Q: The target is a glutaredoxin family protein: MTWQDLSRHRLVVYSTTWCPDCHRLKRVFQGRGVAFTEIDIDADAAAAERLQKATGRTAIPFVQIDDAGMIRGWHEGEPGRFSETRFLEEAEALLKGVGKA

The starting antibody Fv, numbered sequentially along each chain (H: heavy, L: light), is: VH: DVQLQESGPSLVKPSQTLSLTCSVTGDIKGGLLWSWIRKFPGNRLEYMGYVSISGSTVYNPSLKSRISITRDTSKNQYYLDLNSVTTEDTATYYCANGPYGYWGQGTLVTVSA VL: DIVLTQSPATLSVTPGNSVSLSCRASQSIGNHLHWYQQKSHESPRLLIKYASERVSGIPSRFSGSGSGTDFTLSINSVETEDFGMYFCQQDYGLLLTFGGGTKLEIK

In silico complex, binder last:
Amino acid sequence: MTWQDLSRHRLVVYSTTWCPDCHRLKRVFQGRGVAFTEIDIDADAAAAERLQKATGRTAIPFVQIDDAGMIRGWHEGEPGRFSETRFLEEAEALLKGVGKA
Amino acid sequence: DVQLQESGPSLVKPSQTLSLTCSVTGDIKGGLLWSWIRKFPGNRLEYMGYVSISGSTVYNPSLKSRISITRDTSKNQYYLDLNSVTTEDTATYYCANGPYGYWGQGTLVTVSA
Amino acid sequence: DIVLTQSPATLSVTPGNSVSLSCRASQSIGNHLHWYQQKSHESPRLLIKYASERVSGIPSRFSGSGSGTDFTLSINSVETEDFGMYFCQQDYGLLLTFGGGTKLEIK
Repeated sequence: MTWQDLSRHRLVVYSTTWCPDCHRLKRVFQGRGVAFTEIDIDADAAAAERLQKATGRTAIPFVQIDDAGMIRGWHEGEPGRFSETRFLEEAEALLKGVGKA
Repeated sequence: DVQLQESGPSLVKPSQTLSLTCSVTGDIKGGLLWSWIRKFPGNRLEYMGYVSISGSTVYNPSLKSRISITRDTSKNQYYLDLNSVTTEDTATYYCANGPYGYWGQGTLVTVSA
Repeated sequence: DIVLTQSPATLSVTPGNSVSLSCRASQSIGNHLHWYQQKSHESPRLLIKYASERVSGIPSRFSGSGSGTDFTLSINSVETEDFGMYFCQQDYGLLLTFGGGTKLEIK
């Protein structure tokens, strides 16, 4: 899956203003020309509840792709670097799961 | 049910590196910011910086060339290193988990010859 | 950096009277403003989160208000245990910052 492939999907980033990993993800999307909308979970309690229910996690950011579900926008052990390869692999796996259902 | 406790030296000589450890008990998984904050003798608080779950760091620009915050998830610990200290670095140092709410007890560090 | 300016620096009050403490942000921060109390020899204690949400266990005489750039902590009928330092703190920006503090002391 390429960034161009991903950009054809509807992307929603669940984030907060203070989150450095959220800022990093958004910089990657902007640098790759990938459009997205953003939900600030500090400002939207219903969205925060949806995130918790969907992921079982408190860490952010998460990226919703269409109606297929969410993938995380961070990985442990990546200080200062975002792994585009891991992100795109996880996005592809999510979309393939929906396609098989 | 998160608890934090600072440990390290109470006296450091000028030009040395101040090294502190924060030990954390309770569930720290998720989006917490592992932070260091200090209080100067005049009751002024300074947010020194933090390390995130991914290992991303944010440092106060006034400290950027001297500060390092690191984390060892296997030990539930994170660390402060502050290089080239002067007497102006004398303060009570707190570890905290952010973006708000949880604080350690604090440890006084005096920088003196 | 987002600068928080607290005023007054010192507030002298007789127990039983009510007071208001001000925190002003250098830019809009929405409701991303928290209030702490710090008594001598203690760690800061969170009183109010998100401008107006009182933390469980905090007496109802404490209340917070404001949004954007201007925030207020109110203490209705100050009690002797309320004397100490009060700090505001923001978490809108990547770099978290504190105000300079207000010392609440007995008149």

A: All structures and binding effects here come from computational predictions, not measurements.

Q: What does L:glycine 93 to aspartate do?

A: L:Gly93, in CDR-L3, only grazes target Thr17 and Trp18. The mutant is predicted to bind worse, so glycine stays. No reliable pose emerges to explain why.

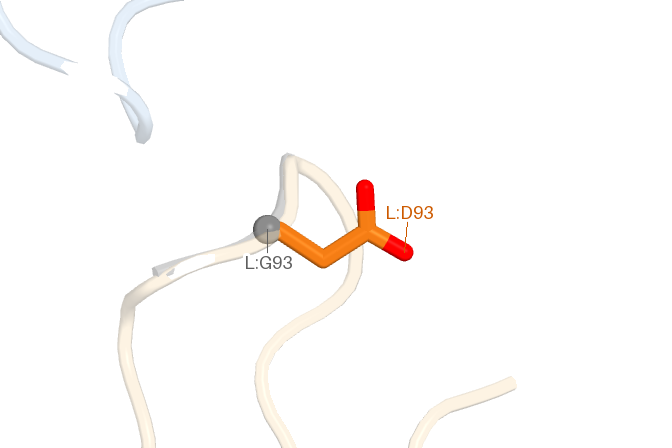
L:glycine 93 to aspartate, with the old side chain gray and the new one orange; target residues, blue in other close-ups, are too distant to draw. Only one of the repeated predictions is pictured each time, with dashes for its possible hydrogen bonds; the text follows the consensus of the predictions, so the two can differ.

Q: What about H:isoleucine 53 to arginine, H:proline 99 to lysine and L:tyrosine 92 to serine together?

A: The original residues rest against target Trp74, Trp18 and Thr17, respectively, and L:Tyr92 also has a backbone hydrogen bond with Thr17. The combination is computed to be highly unfavorable and is dropped. The mutant cannot be placed with confidence, and no single mutation can be blamed.

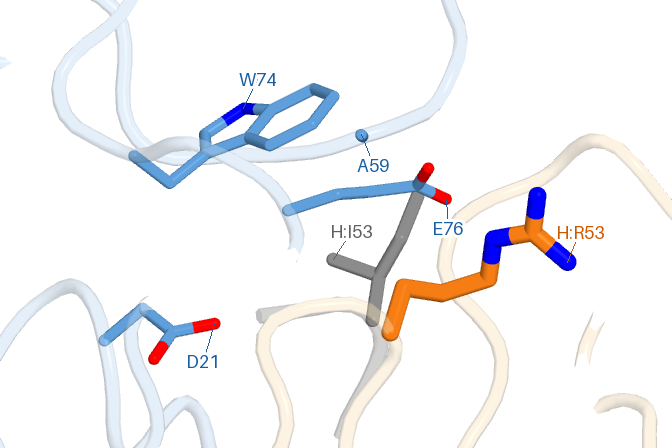
H:isoleucine 53 to arginine, overlaid on the earlier pose, with target Asp21, Ala59, Trp74 and Glu76.

Q: And L:aspartate 91 to phenylalanine?

A: L:Asp91, in CDR-L3, lies against target Trp18 and near the like charge of target Asp42. The mutation is expected to enhance affinity, and this mutant becomes the parent sequence. L:Phe91 keeps the Trp18 contact, and H:Tyr100 gains one. Phenylalanine probably relieves the repulsion while giving the tryptophan a nonpolar neighbor.

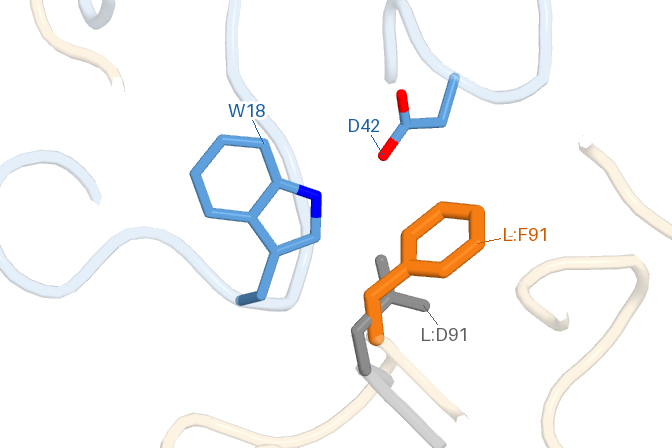
L:aspartate 91 to phenylalanine, beside target Trp18 and Asp42.

Q: How does L:histidine 32 to lysine fare?

A: In the parent sequence, this CDR-L1 histidine just brushes target Thr17, Asp40 and Asp42. The mutant is predicted to bind better and is carried forward. L:Lys32 forms salt bridges with both aspartates and hydrogen bonds with target Thr16 and Thr17. A long, positive side chain appears to suit this acidic patch.

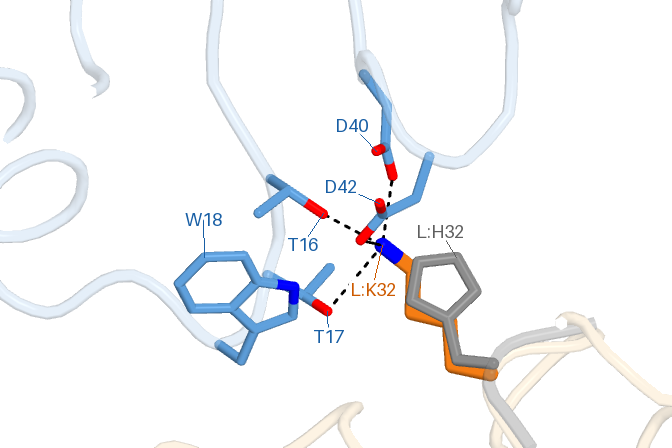
L:histidine 32 to lysine, with target Thr16, Thr17, Asp40 and Asp42.

Q: What happens with H:isoleucine 53 to phenylalanine, L:tyrosine 92 to arginine and L:glycine 93 to aspartate?

A: H:Ile53, in CDR-H2, touches target Trp74 and Glu76. L:Tyr92 has backbone hydrogen bonds with target Thr17 and Trp18, while L:Gly93 hardly reaches Trp18. This set is expected to reduce affinity, so the parent sequence stands. H:Phe53 loses Trp74, L:Arg92 loses the Trp18 bond, and L:Lys32 loses target Thr16. Any of these could matter, and L:Asp93 is also computed to be unfavorable alone in the starting design.

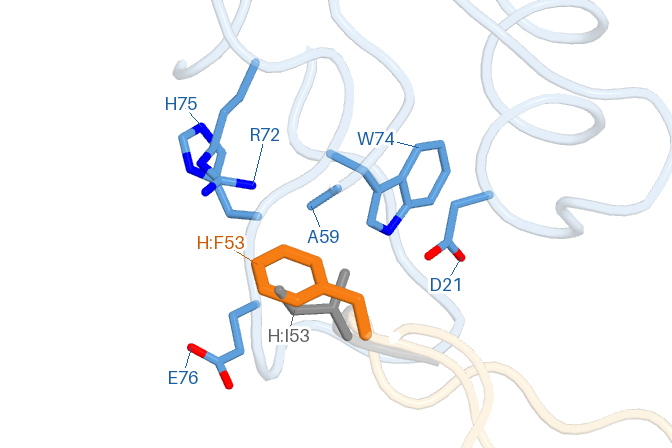
H:isoleucine 53 to phenylalanine, near target Ala59, Trp74, His75 and Glu76.

Q: What about H:proline 99 to tyrosine?

A: This CDR-H3 proline sits against target Trp18. Replacing it is computed to be unfavorable, so it stays. The tyrosine retains Trp18 and adds a hydrogen bond to target Asp42, while elsewhere H:Val58 gains target Pro20 and H:Ile53 loses target Glu76. These contacts do not clearly explain the result.

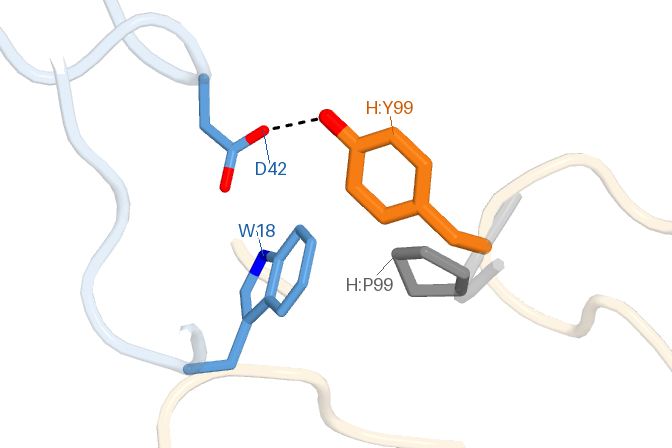
H:proline 99 to tyrosine, with target Trp18 and Asp42.

Q: And H:serine 54 to asparagine?

A: H:Ser54, in CDR-H2, hydrogen-bonds to target Asp21 and, backbone to backbone, to target Glu78. The mutant is predicted to bind far worse and is discarded. Asparagine keeps Asp21 and reaches target Ile60 and Trp74, but the Glu78 bond disappears. H:Lys29, H:Leu32 and H:Ser52 also lose contacts with target Thr58, Ala59 and Asp21, respectively. The larger side chain may push the neighboring loops out of position.

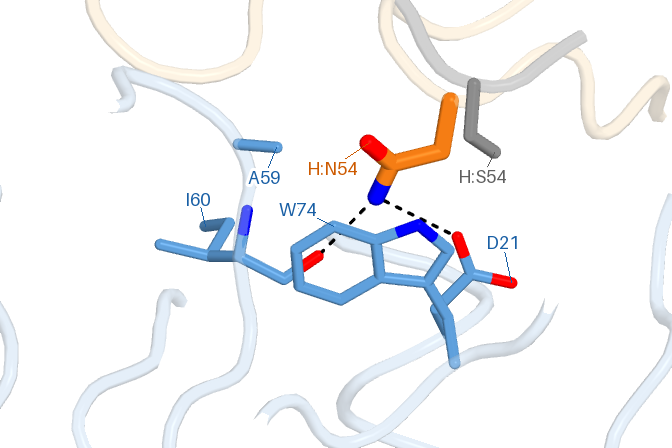
H:serine 54 to asparagine, with the earlier binder overlaid on the new pose, near target Asp21, Ala59, Ile60 and Trp74.

Q: What does L:tyrosine 92 to leucine do?

A: The tyrosine leans on target Thr17, alongside its two backbone hydrogen bonds. Leucine is expected to reduce affinity and is not kept. It preserves those contacts, but L:Lys32 loses its bonds to target Thr16 and Thr17. Position 92 may therefore help seat the lysine.

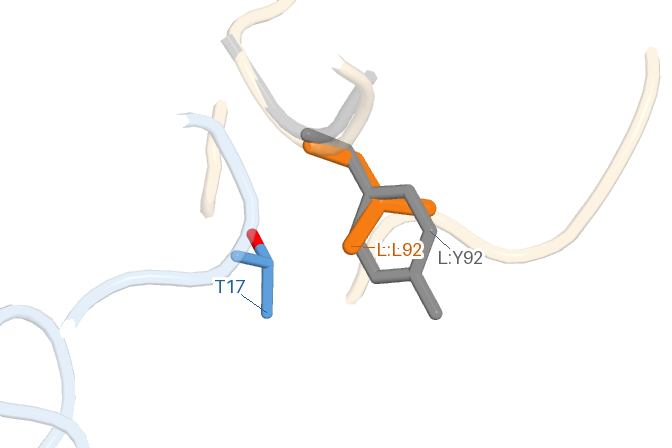
L:tyrosine 92 to leucine, beside target Thr17.

Q: How about H:tyrosine 50 to tryptophan?

A: H:Tyr50, in CDR-H2, rests on target Pro20. With tryptophan, the Fv is predicted to bind worse, so tyrosine remains. The Pro20 contact survives, but H:Ile53 loses target Glu76 and L:Lys32 loses target Thr16, perhaps because the bigger ring shifts the fit.

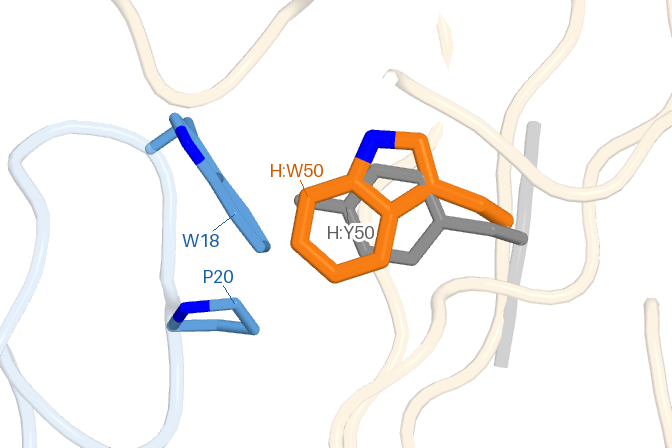
H:tyrosine 50 to tryptophan, with target Trp18 and Pro20.

Q: What comes of combining H:serine 52 to phenylalanine, H:isoleucine 53 to phenylalanine and L:tyrosine 92 to arginine?

A: H:Ser52 hydrogen-bonds to target Asp21, H:Ile53 touches target Trp74 and Glu76, and L:Tyr92 engages target Thr17 and Trp18. The combination is computed to be favorable and becomes the parent sequence.

H:Phe52 covers target Cys19, Pro20 and Asp21, H:Phe53 meets target Ala59 and Trp74, and L:Arg92 keeps Thr17. H:Val58 and L:Leu94 gain contacts with Pro20 and Trp18, respectively. Broader nonpolar packing plausibly outweighs the lost hydrogen bonds. Two of these mutations also appear in an unfavorable mutant, but that one carries L:Asp93, so the comparison does not isolate H:Phe52.

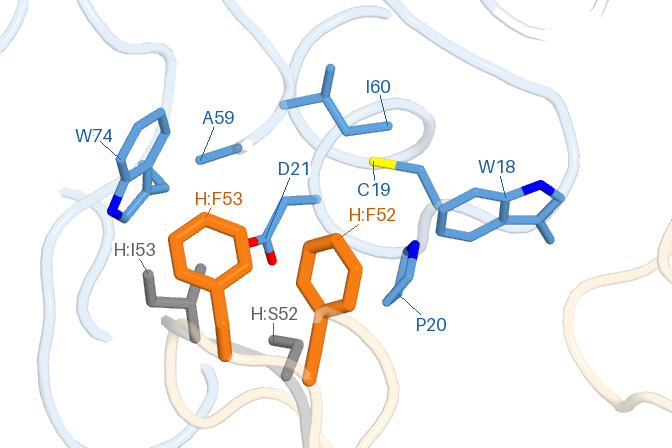
H:serine 52 to phenylalanine and H:isoleucine 53 to phenylalanine, with target Cys19, Pro20, Asp21, Ala59 and Trp74.

Q: And H:leucine 32 to isoleucine?

A: This CDR-H1 leucine contacts target Trp18 and Ile60. The mutation is expected to reduce affinity and is set aside. H:Ile32 touches only Trp18, suggesting that branching nearer the backbone costs the reach to Ile60.

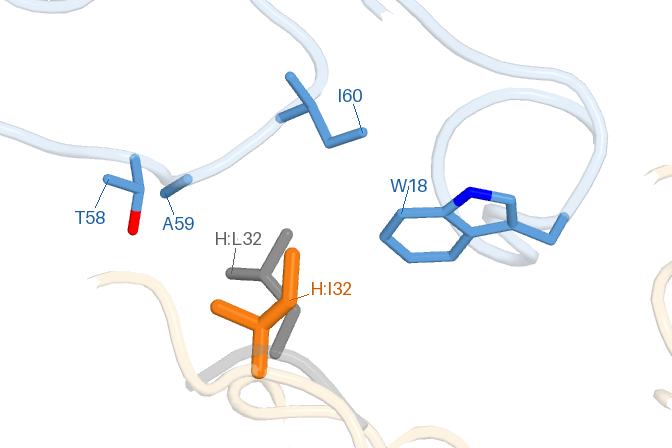
H:leucine 32 to isoleucine, with target Trp18, Thr58, Ala59 and Ile60.

Q: What about H:tyrosine 50 to isoleucine?

A: Besides touching target Pro20, the tyrosine now hydrogen-bonds to the backbone of target Trp18. The mutant is predicted to bind worse, leaving the parent sequence unchanged. Isoleucine keeps Pro20 but cannot make that bond, and L:Lys32 loses its bond to target Thr16 and salt bridge to target Asp42. Given the tryptophan result, both tyrosine's shape and its hydroxyl may matter.

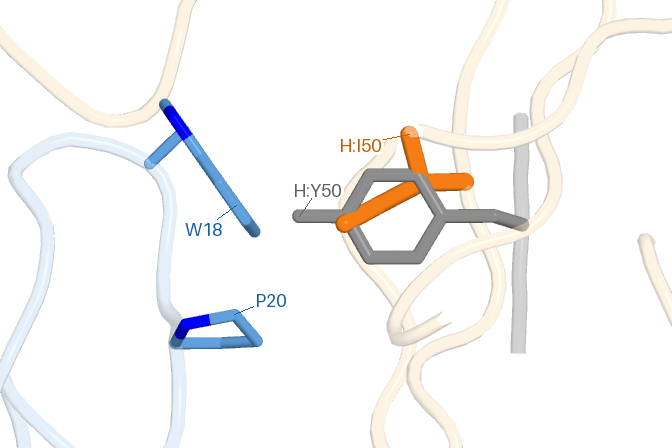
H:tyrosine 50 to isoleucine, beside target Trp18 and Pro20.

Q: How does H:serine 56 to threonine fare?

A: H:Ser56, in CDR-H2, hydrogen-bonds to target Asp21. Predicted binding is about the same, and serine stays. Threonine keeps the bond and adds contact with target Pro20, so the shared hydroxyl is probably what counts.

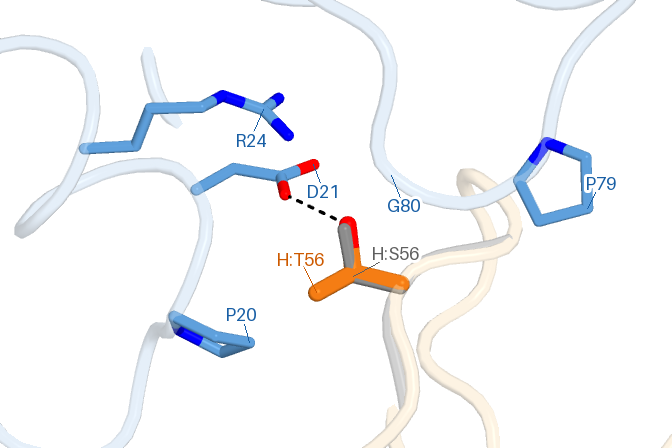
H:serine 56 to threonine, with target Pro20, Asp21 and Arg24.

Q: What if H:serine 56 to threonine comes with H:glycine 30 to histidine and L:phenylalanine 91 to leucine?

A: H:Ser56 bonds to target Asp21, H:Gly30 in CDR-H1 skims target Thr58, and L:Phe91 lies against target Trp18. The set is computed to be roughly neutral and is not adopted. H:Thr56 behaves as before, H:His30 settles against Thr58, and L:Leu91 retains Trp18. Position 91 may not need an aromatic ring, although the mutations could offset one another.

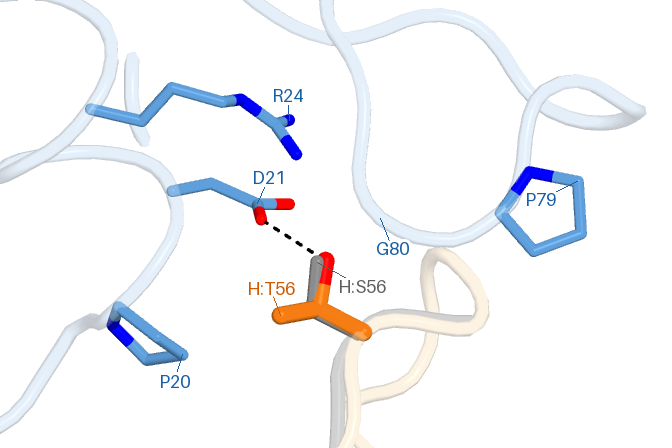
H:serine 56 to threonine in the triple mutant, near target Pro20, Asp21 and Arg24.

Q: And L:glycine 93 to arginine?

A: The glycine still makes only glancing contact with target Thr17 and Trp18. Arginine is computed to be unfavorable and is not retained. It adds no real contact, and L:Lys32 loses target Thr16. Since both charges fare worse, the loop may depend on glycine's small size or flexibility.

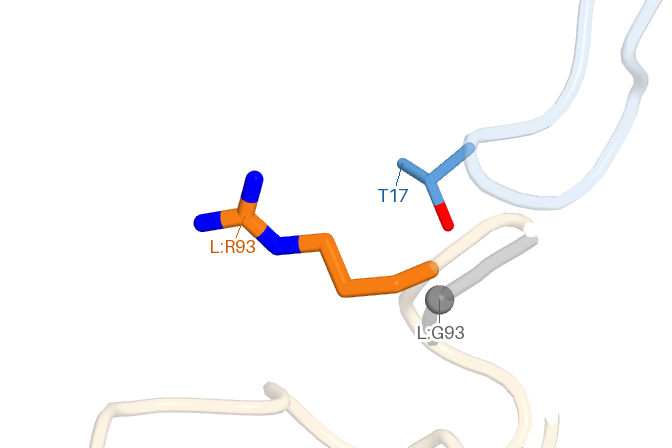
L:glycine 93 to arginine, beside target Thr17.

Q: Which design is best overall?

A: The one carrying H:Phe52, H:Phe53, L:Lys32, L:Phe91 and L:Arg92. It has a confidently modelled interface and is predicted to bind far better than the start: VH: DVQLQESGPSLVKPSQTLSLTCSVTGDIKGGLLWSWIRKFPGNRLEYMGYVFFSGSTVYNPSLKSRISITRDTSKNQYYLDLNSVTTEDTATYYCANGPYGYWGQGTLVTVSA VL: DIVLTQSPATLSVTPGNSVSLSCRASQSIGNKLHWYQQKSHESPRLLIKYASERVSGIPSRFSGSGSGTDFTLSINSVETEDFGMYFCQQFRGLLLTFGGGTKLEIK

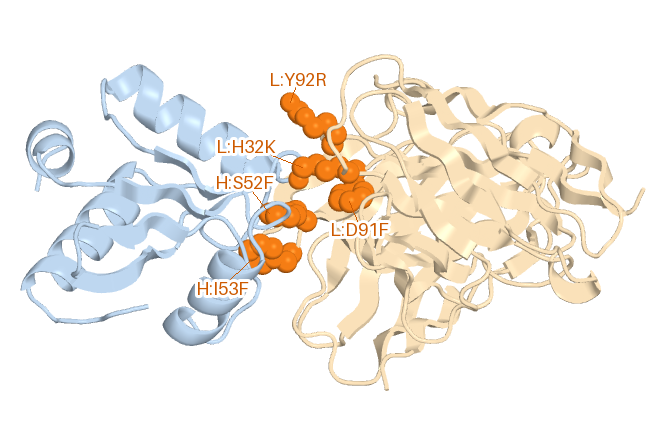
The final complex, with the target pale blue, the binder pale orange and side chains that differ from the start as orange spheres.

Q: What does this target want from a binder?

A: The predictions favor nonpolar packing around target Trp18, supplied by H:Leu32, H:Leu33, H:Pro99, L:Phe91 and L:Leu94, with H:Tyr50 against target Pro20. They also favor H:Phe52 over Pro20 and H:Phe53 by target Trp74, though only as a set with L:Arg92. Near target Asp40 and Asp42, they prefer a positive side chain at L:32 and an uncharged, nonpolar one at L:91. Target Asp21 appears well served by small hydroxyl side chains at H:54 and H:56.

They argue against charged replacements for L:Gly93, leucine at L:92, tyrosine at H:99, isoleucine at H:32, tryptophan or isoleucine at H:50 and, especially, asparagine at H:54.